Engineer: An arginine projects from a helix at the site on our target, a RuvA-type Holliday junction helicase domain protein from a Gammaproteobacteria bacterium.

The target sequence is: MISRLQGKLLSRDAACVEVETSGGVVYEVEVPITVLQGLPSPGGSVELRTLQVVTESSIALYGFSSAHERLLFQRLLTATGVGAKLALAMMSTYSVERLARP

The starting nanobody is: QVQLQESGGGLVQAGGSLRLSCAASGNISNFILMGWYRQAPGKEREFVAGIISTGSTGYADSVKGRFTISRDNAKNTVYLQMNSLKPEDTAVYYCAVTLPPGSSDYYGEQYWGQGTQVTVSS

The two are predicted to dock like this:
């Protein structure tokens, strides 16, 4: 079970990032948009709290900036009809308050 | 120990609006997800809209832009504003609350209302 990655950020593409560990293994990690926005430029150091999700046909790794965010994602997956894609989207939702009028 | 009571369902013409309410009794202060599901005849129950513990919302693709979920924290009540209704929105709508698991089961504790019928005529 992969619970944490620490390494160099190699690439950022939409909600997917690549993290190179000191051993030379590069992990593809899906992250909420809010986490992506807090990451350094490629080449910078990064540490992510991860959750490995295994199905019959796939293995995916999801990354978060804190253990609390990882726990929320894990808890959301227990809700009926909520899969990883929806859970990430809900954690990525940004509420835009209407600004005061002139 | 959580009970959910839905209201606001009914018959409406296509293009019309309805507002569903769901009042929760009991302690839901640690909820993971509170929201709405629906089940049309012969189909599986599907997620419609929800609010997570951080206050962020999520919607099924089929209702984005037409439905809005909101919450009244003081009353432990969630609302589903349904605008621009279509006949394919016809279903029994269920309120649901998911709480953290309190047992060895990986599934969170999930509580459901009895459902309220929404019928959209063409």
């Amino acid at each position: 079970m992969i619970s944490r990655l620490q390494g160099k950020l190699l690439s950022r593409d939409a909600a997917c990032v690549e993290v190179e560990t000191s051993g030379g293994v590069v992990y593809e990690v899906e992250v909420p948009i809010t986490v992506l926005q807090g990451l350094p430029s490629p080449g910078g150091s990064v540490e992510l709290r991860t959750l490995q999700v295994v199905t019959e046909s796939s293995i995916a790794l999801y990354g978060f900036s804190s253990a609390h965010e990882r726990l929320l994602f894990q808890r959301l997956l227990t809700a009926t009809g909520v899969g990883a894609k929806l859970a990430l989207a809900m954690m990525s939702t940004y509420s835009v308050e209407r600004l005061a009028r002139p | 120990q959580v009970q959910l009571q839905e209201s606001g369902g009914g018959l409406v013409q296509a293009g019309g609006s309805l507002r569903l309410s769901c009042a929760a009794s009991g302690n839901i202060s640690n909820f993971i997800l509170m929201g709405w599901y629906r089940q049309a005849p012969g189909k599986e129950r599907e997620f419609v809209a929800g609010i997570i513990s951080t206050g962020s919302t999520g919607y099924a693709d089929s209702v984005k832009g037409r439905f809005t979920i909101s919450r009244d924290n003081a009353k432990n009540t969630v609302y589903l504003q349904m605008n621009s209704l279509k006949p394919e929105d016809t279903a029994v709508y269920y309120c649901a609350v998911t709480l953290p698991p309190g047992s060895s089961d990986y599934y969170g504790e999930q509580y459901w209302g009895q459902g309220t019928q929404v019928t959209v005529s063409s």

How do they meet?

Analyst: All structures and binding effects here are predicted by computer, not measured. Numbering runs sequentially along each chain, with no antibody scheme. The binder's Ile32 rests against that arginine, target Arg75, and its neighbor Leu76. Binder Leu33, Phe47 and Ile52 together cover target Leu76, Leu86 and Met90, while binder Tyr37 and Gln110 hydrogen-bond to Thr80 in a target loop.

Engineer: As a first step, if p.Ile32Ser/p.Gly50Ser were built, would it bind better than the template, meaning our best design so far?

Analyst: Probably not; it is predicted to fall far short, with no reliable pose. Serine in CDR1 removes hydrophobic bulk beside target Arg75 and Leu76, while serine in CDR2 adds a side chain near target Met90. Either could be responsible.

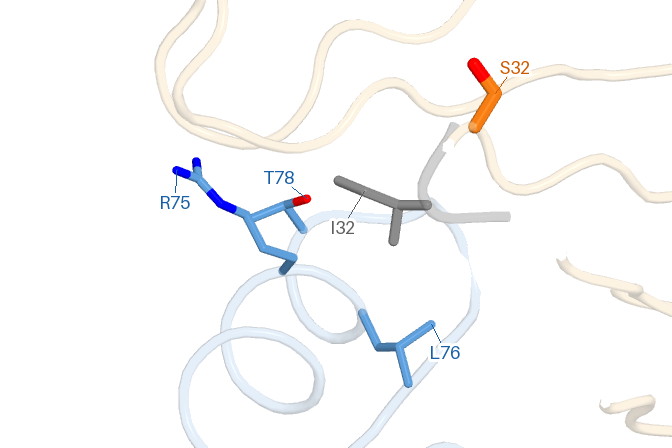
The p.Ile32Ser variant is overlaid on the earlier pose, with the old side chain gray, the new one orange, and target Arg75, Leu76 and Thr78 blue. In every panel, a dashed line is a polar contact in that particular model; the text counts only contacts that most of the models share.

Engineer: Is p.Ile32Phe/p.Pro100Gly harmful or helpful?

Analyst: Harmful, the predictions suggest, and the binder's placement becomes uncertain. A ring may fit poorly where isoleucine meets the target helix, or glycine may loosen CDR3 where proline grazes target Arg75.

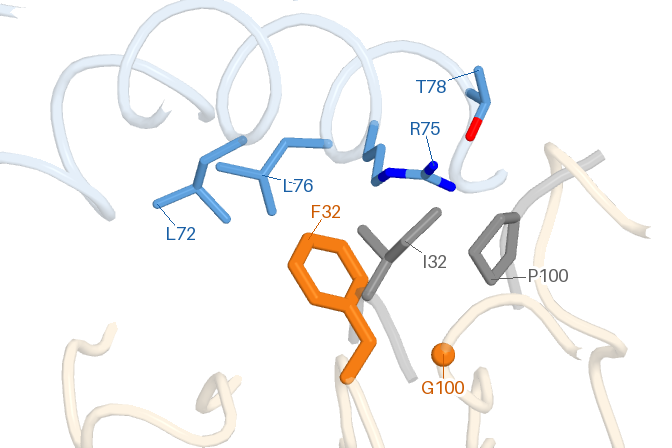
The p.Ile32Phe/p.Pro100Gly substitutions appear with target Leu72, Arg75, Leu76 and Thr78.

Engineer: Does p.Ser53Gly/p.Tyr107Asp lose or gain affinity against the template?

Analyst: Neither, as modelled, so the template stays. Binder Ser53 only brushes target Leu72, as binder Tyr107 does target Thr78. Their replacements make no lasting contact, which suggests those touches contribute little.

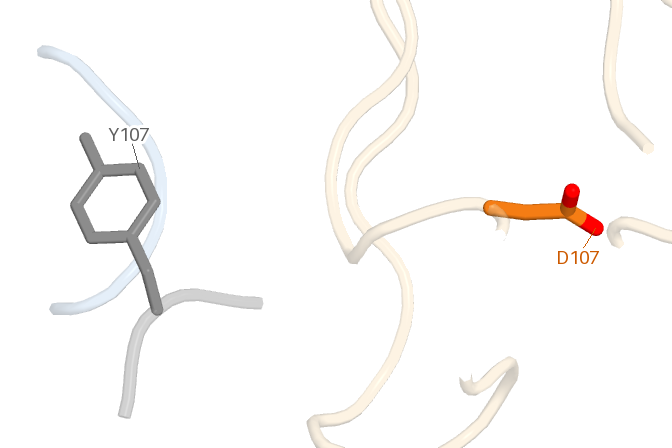
The p.Tyr107Asp site is shown with the old binder overlaid on the new pose and no target residue close enough to draw.

Engineer: Would p.Ser56Gly/p.Tyr106Pro, once built, beat the template?

Analyst: Most likely, yes, by prediction, and it becomes the template. The contacts don't explain why: CDR2 position 56 skims target Met90 and Thr93 either way, and CDR3 position 106 has no steady partner before or after.

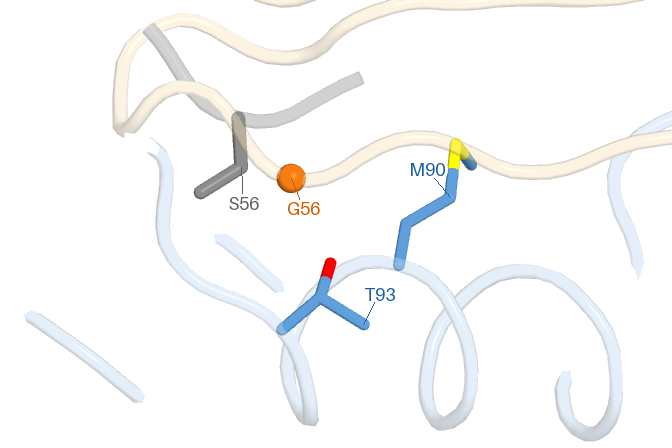
The p.Ser56Gly substitution appears with target Met90 and Thr93.

Engineer: Does p.Ser53Lys/p.Gly58Leu hurt or help?

Analyst: It is predicted to hurt badly, leaving no dependable pose. Both substitutions enlarge CDR2 residues at the target's surface, Ser53 beside target Leu72 and Gly58 beside target Leu86 and Met90, so crowding is plausible.

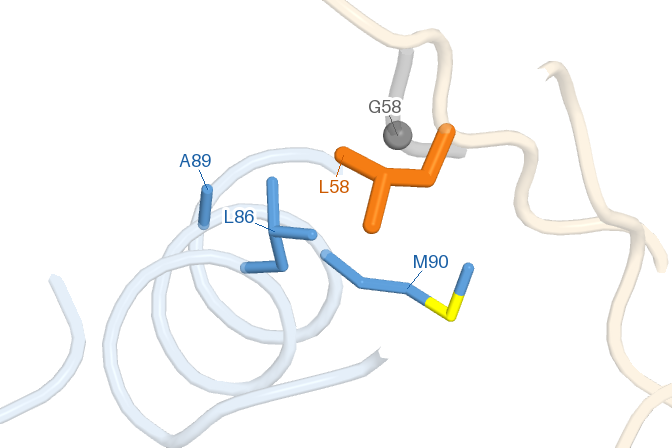
The p.Gly58Leu substitution appears with target Leu86, Ala89 and Met90.

Engineer: Is affinity lost or gained with p.Asp105Ser/p.Gly108Thr?

Analyst: Gained, as computed, and both carry forward. Neither CDR3 position holds the target beforehand. Now Thr108 leans on target Arg75 and hydrogen-bonds to target Thr78, as suits a side chain with both a methyl and a hydroxyl. Binder Ser105 makes no stable contact here, though it may share the credit.

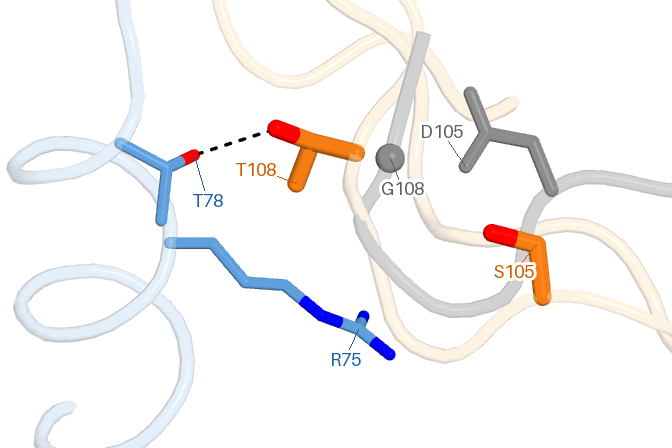
The p.Asp105Ser/p.Gly108Thr substitutions appear with target Arg75 and Thr78.

Engineer: Assuming p.Tyr59Gln/p.Thr108Val were built, would it outdo this template?

Analyst: Probably not; its predicted binding is weaker. Valine resembles threonine in shape but lacks the hydroxyl, and it loses both the bond to target Thr78 and the packing against target Arg75. Binder position 59 grazes target Leu86 either way. That points to the hydroxyl, though this step doesn't isolate it.

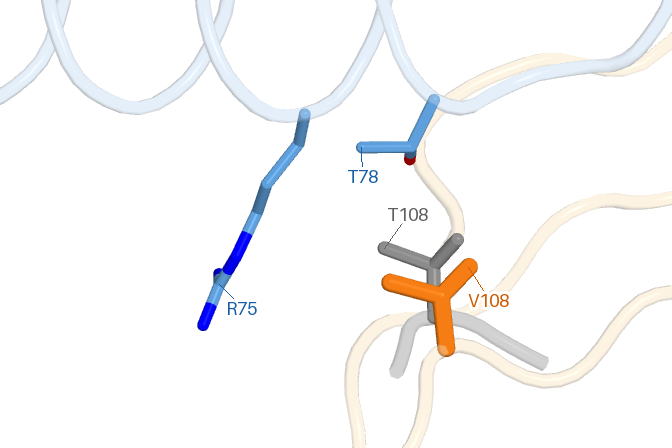
The p.Thr108Val substitution appears with target Arg75 and Thr78.

Engineer: Is p.Ile51Ser/p.Gly58Asp harmful or helpful?

Analyst: Very harmful, in the model. Binder Asp58 presses on target Lys85 and Leu86 and forms a salt bridge with the lysine, but in a different pose, so the bridge isn't simply added to the old interface. Binder position 51 has no regular target contact in either form, though losing isoleucine could unsettle CDR2.

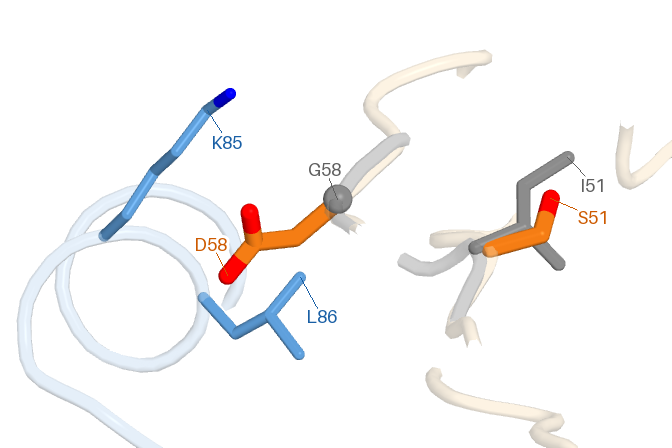
The p.Ile51Ser/p.Gly58Asp substitutions appear with target Lys85 and Leu86, the old binder overlaid on the new pose.

Engineer: Does p.Thr98Leu/p.Pro101Leu lose or gain affinity?

Analyst: It gains predicted affinity and becomes the template. Binder Leu98 sits against target Ala79, which threonine hardly reaches. Binder Leu101 gives up proline's faint touch on target Arg75, but that arginine gains packing from binder Pro100 and backbone hydrogen bonds from binder Gly102 and Ser103. Replacing the proline may let CDR3 settle around it.

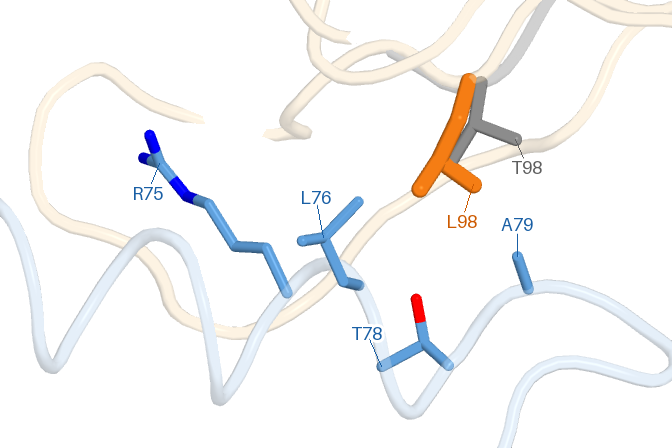
The p.Thr98Leu substitution appears with target Arg75, Leu76, Thr78 and Ala79.

Engineer: Would a p.Leu33Arg/p.Glu109Tyr variant bind better than that?

Analyst: Probably not; it is expected to fall far short, and no convincing pose emerges. Binder Leu33 lies against target Leu76 and Met90, a greasy patch where burying a charge would likely be costly. Binder Glu109 has no steady target partner, making its replacement the less obvious suspect.

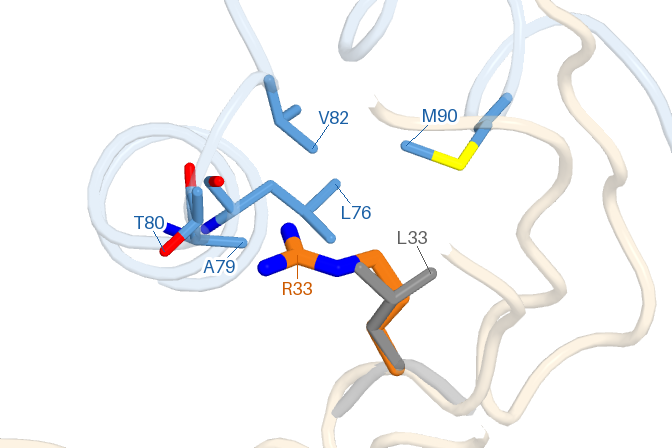
The p.Leu33Arg variant is overlaid on the earlier pose with target Leu76, Ala79, Thr80, Val82 and Met90.

Engineer: Does p.Ile32Trp/p.Gly58Met hurt or help?

Analyst: It hurts greatly, by prediction. Binder Trp32 adds target Leu72 to isoleucine's contacts, binder Met58 rests on target Leu86 and Met90, and binder Pro106 reaches target Leu71. However, binder Leu33, Ile52 and Gln110 lose their packing against target Leu76, Met91 and Ala79, respectively. The added bulk may prop the interface apart.

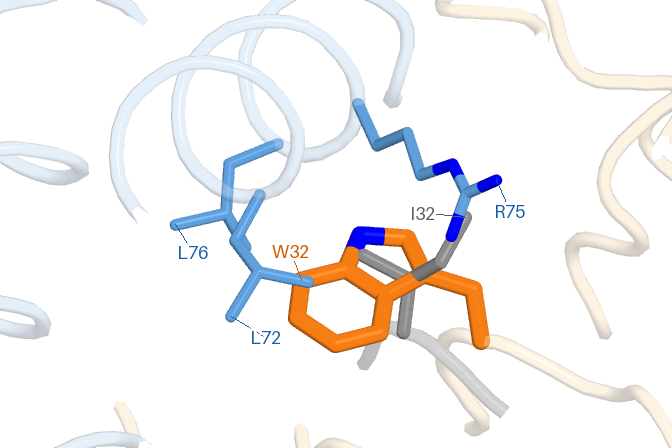
The p.Ile32Trp substitution appears with target Leu72, Arg75 and Leu76.

Engineer: Does affinity fall or rise with p.Gly50Arg/p.Pro106Gly?

Analyst: Computed affinity falls sharply, with no trustworthy pose. Arginine may not fit where binder Gly50 approaches target Met90. Binder Pro106 lies against target Gln74 in the template, so glycine there could cost both contact and rigidity.

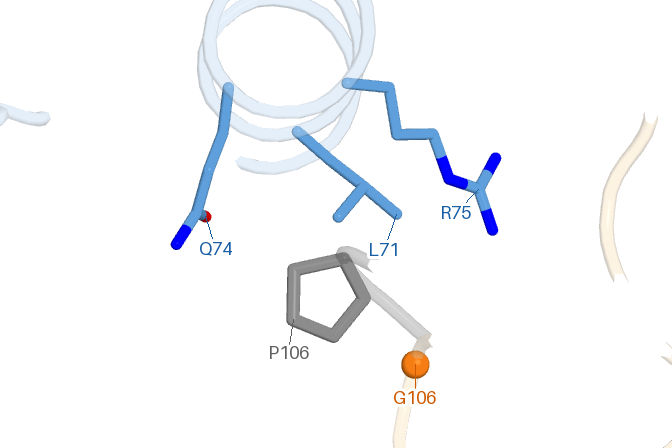
The p.Pro106Gly variant is overlaid on the earlier pose with target Leu71, Gln74 and Arg75.

Engineer: If p.Gly56Ala/p.Gly58Ser were built, would it beat the template?

Analyst: Probably not; its modelled binding is much weaker. Binder Ala56 loses the light touch on target Met90 and Thr93, and binder Ser58 grazes only target Leu86. The pose shifts: binder Ile32 leaves target Arg75 and Leu76 for Met90 and Tyr94, and binder Leu33 loses target Leu76. Even small additions to this CDR2 stretch may displace the binder.

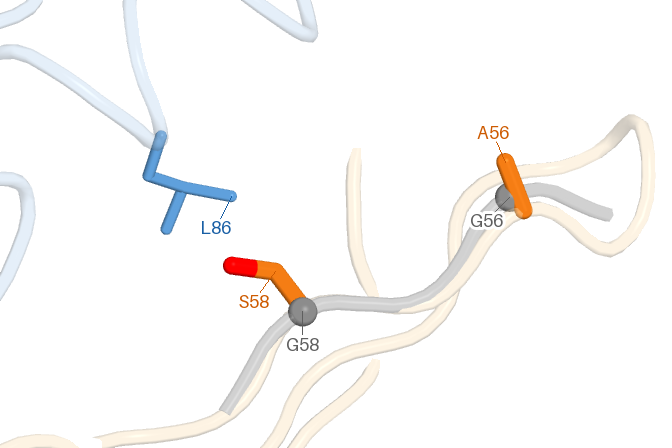
The p.Gly56Ala/p.Gly58Ser substitutions appear with target Leu86, the old binder overlaid on the new pose.

Engineer: Is p.Gly56Ser/p.Tyr107Gly harmful or helpful?

Analyst: Neither, the predictions suggest, so the template stands. The restored Ser56 meets target Thr93 and hydrogen-bonds to its backbone, while binder position 107 stays disengaged. This hints that the earlier p.Ser56Gly/p.Tyr106Pro gain owes more to the proline, although the surrounding sequence differs.

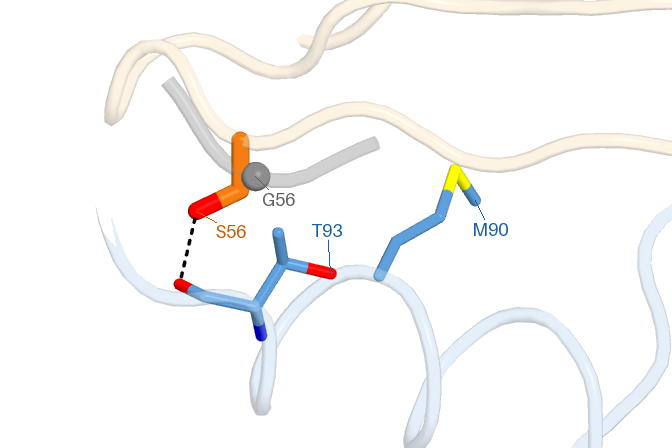
The p.Gly56Ser substitution appears with target Met90 and Thr93.

Engineer: Does p.Ser105Gly/p.Pro106Arg lose or gain affinity?

Analyst: Neither is predicted, and the pair isn't kept. Binder position 105 bonds to target Arg75 through its backbone, which glycine preserves. Binder Arg106 trades proline's packing for glancing contacts with target Leu71, Gln74, Arg75 and Thr78, and binder Pro100 comes off target Arg75, at no evident net cost.

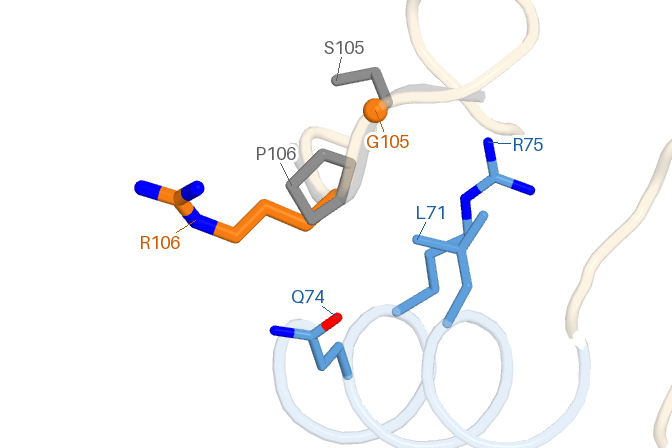
The p.Ser105Gly/p.Pro106Arg substitutions appear with target Leu71, Gln74 and Arg75.

Engineer: Would p.Gly102Glu/p.Pro106Ile bind better than the template?

Analyst: Probably not; they are computed to be about even, so the template remains. Binder Glu102 keeps the backbone bond to target Arg75, with no evident benefit from its charge. Binder Ile106 adds target Leu71 to the contact with Gln74, but this helical stretch seems undemanding.

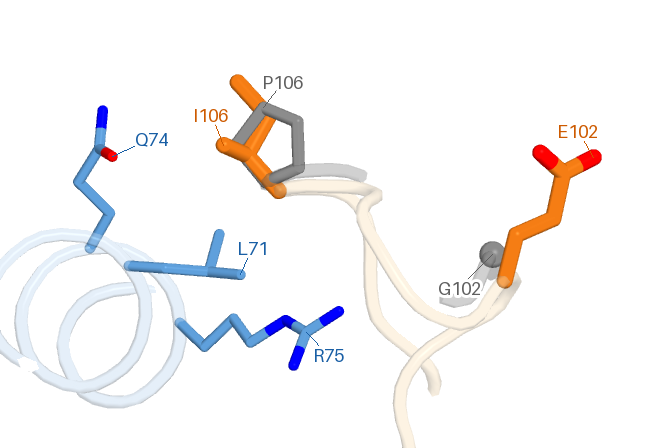
The p.Gly102Glu/p.Pro106Ile substitutions appear with target Leu71, Gln74 and Arg75.

Engineer: Which design is best overall?

Analyst: The one carrying p.Ser56Gly/p.Thr98Leu/p.Pro101Leu/p.Asp105Ser/p.Tyr106Pro/p.Gly108Thr. It is predicted to bind far better than the start, with a confidently modelled interface.

Its sequence is: QVQLQESGGGLVQAGGSLRLSCAASGNISNFILMGWYRQAPGKEREFVAGIISTGGTGYADSVKGRFTISRDNAKNTVYLQMNSLKPEDTAVYYCAVLLPLGSSSPYTEQYWGQGTQVTVSS

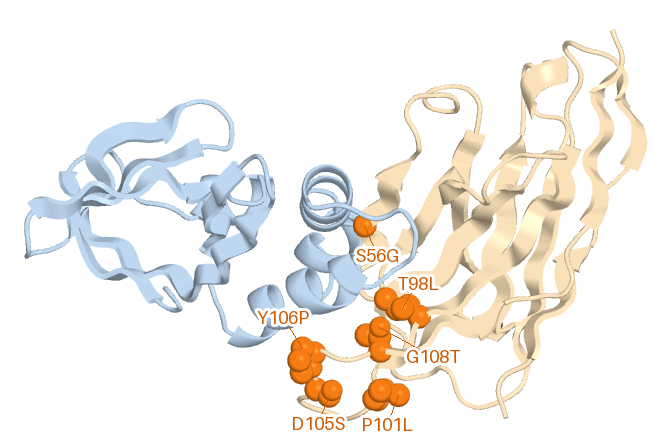
The whole final complex shows the target pale blue, the binder pale orange, and side chains that differ from the start as orange spheres.

Engineer: What does this target want from a binder?

Analyst: The predictions favor aliphatic side chains at binder positions 32, 33 and 52 over the helical patch around target Leu76 and Met90, with framework Phe47 covering target Val82 and Leu86. Target Thr80 is held by hydrogen bonds from binder Tyr37 and Gln110 and packing from binder Trp112.

In CDR3, they favor leucine at 98 against target Ala79, threonine at 108 bonding to target Thr78, and a loop that offers the backbone of 102, 103 and 105 to target Arg75. Binder positions 102, 105, 106 and 107 appear to tolerate some variety.

They disfavor replacing binder Ile32, putting a charge at 33, or adding side chains at Gly50 and Gly58, although each warning rests on paired substitutions. Position 58 has the most evidence: variants with leucine, aspartate, methionine or serine there are all predicted to bind far worse, even when the new side chain makes contacts of its own.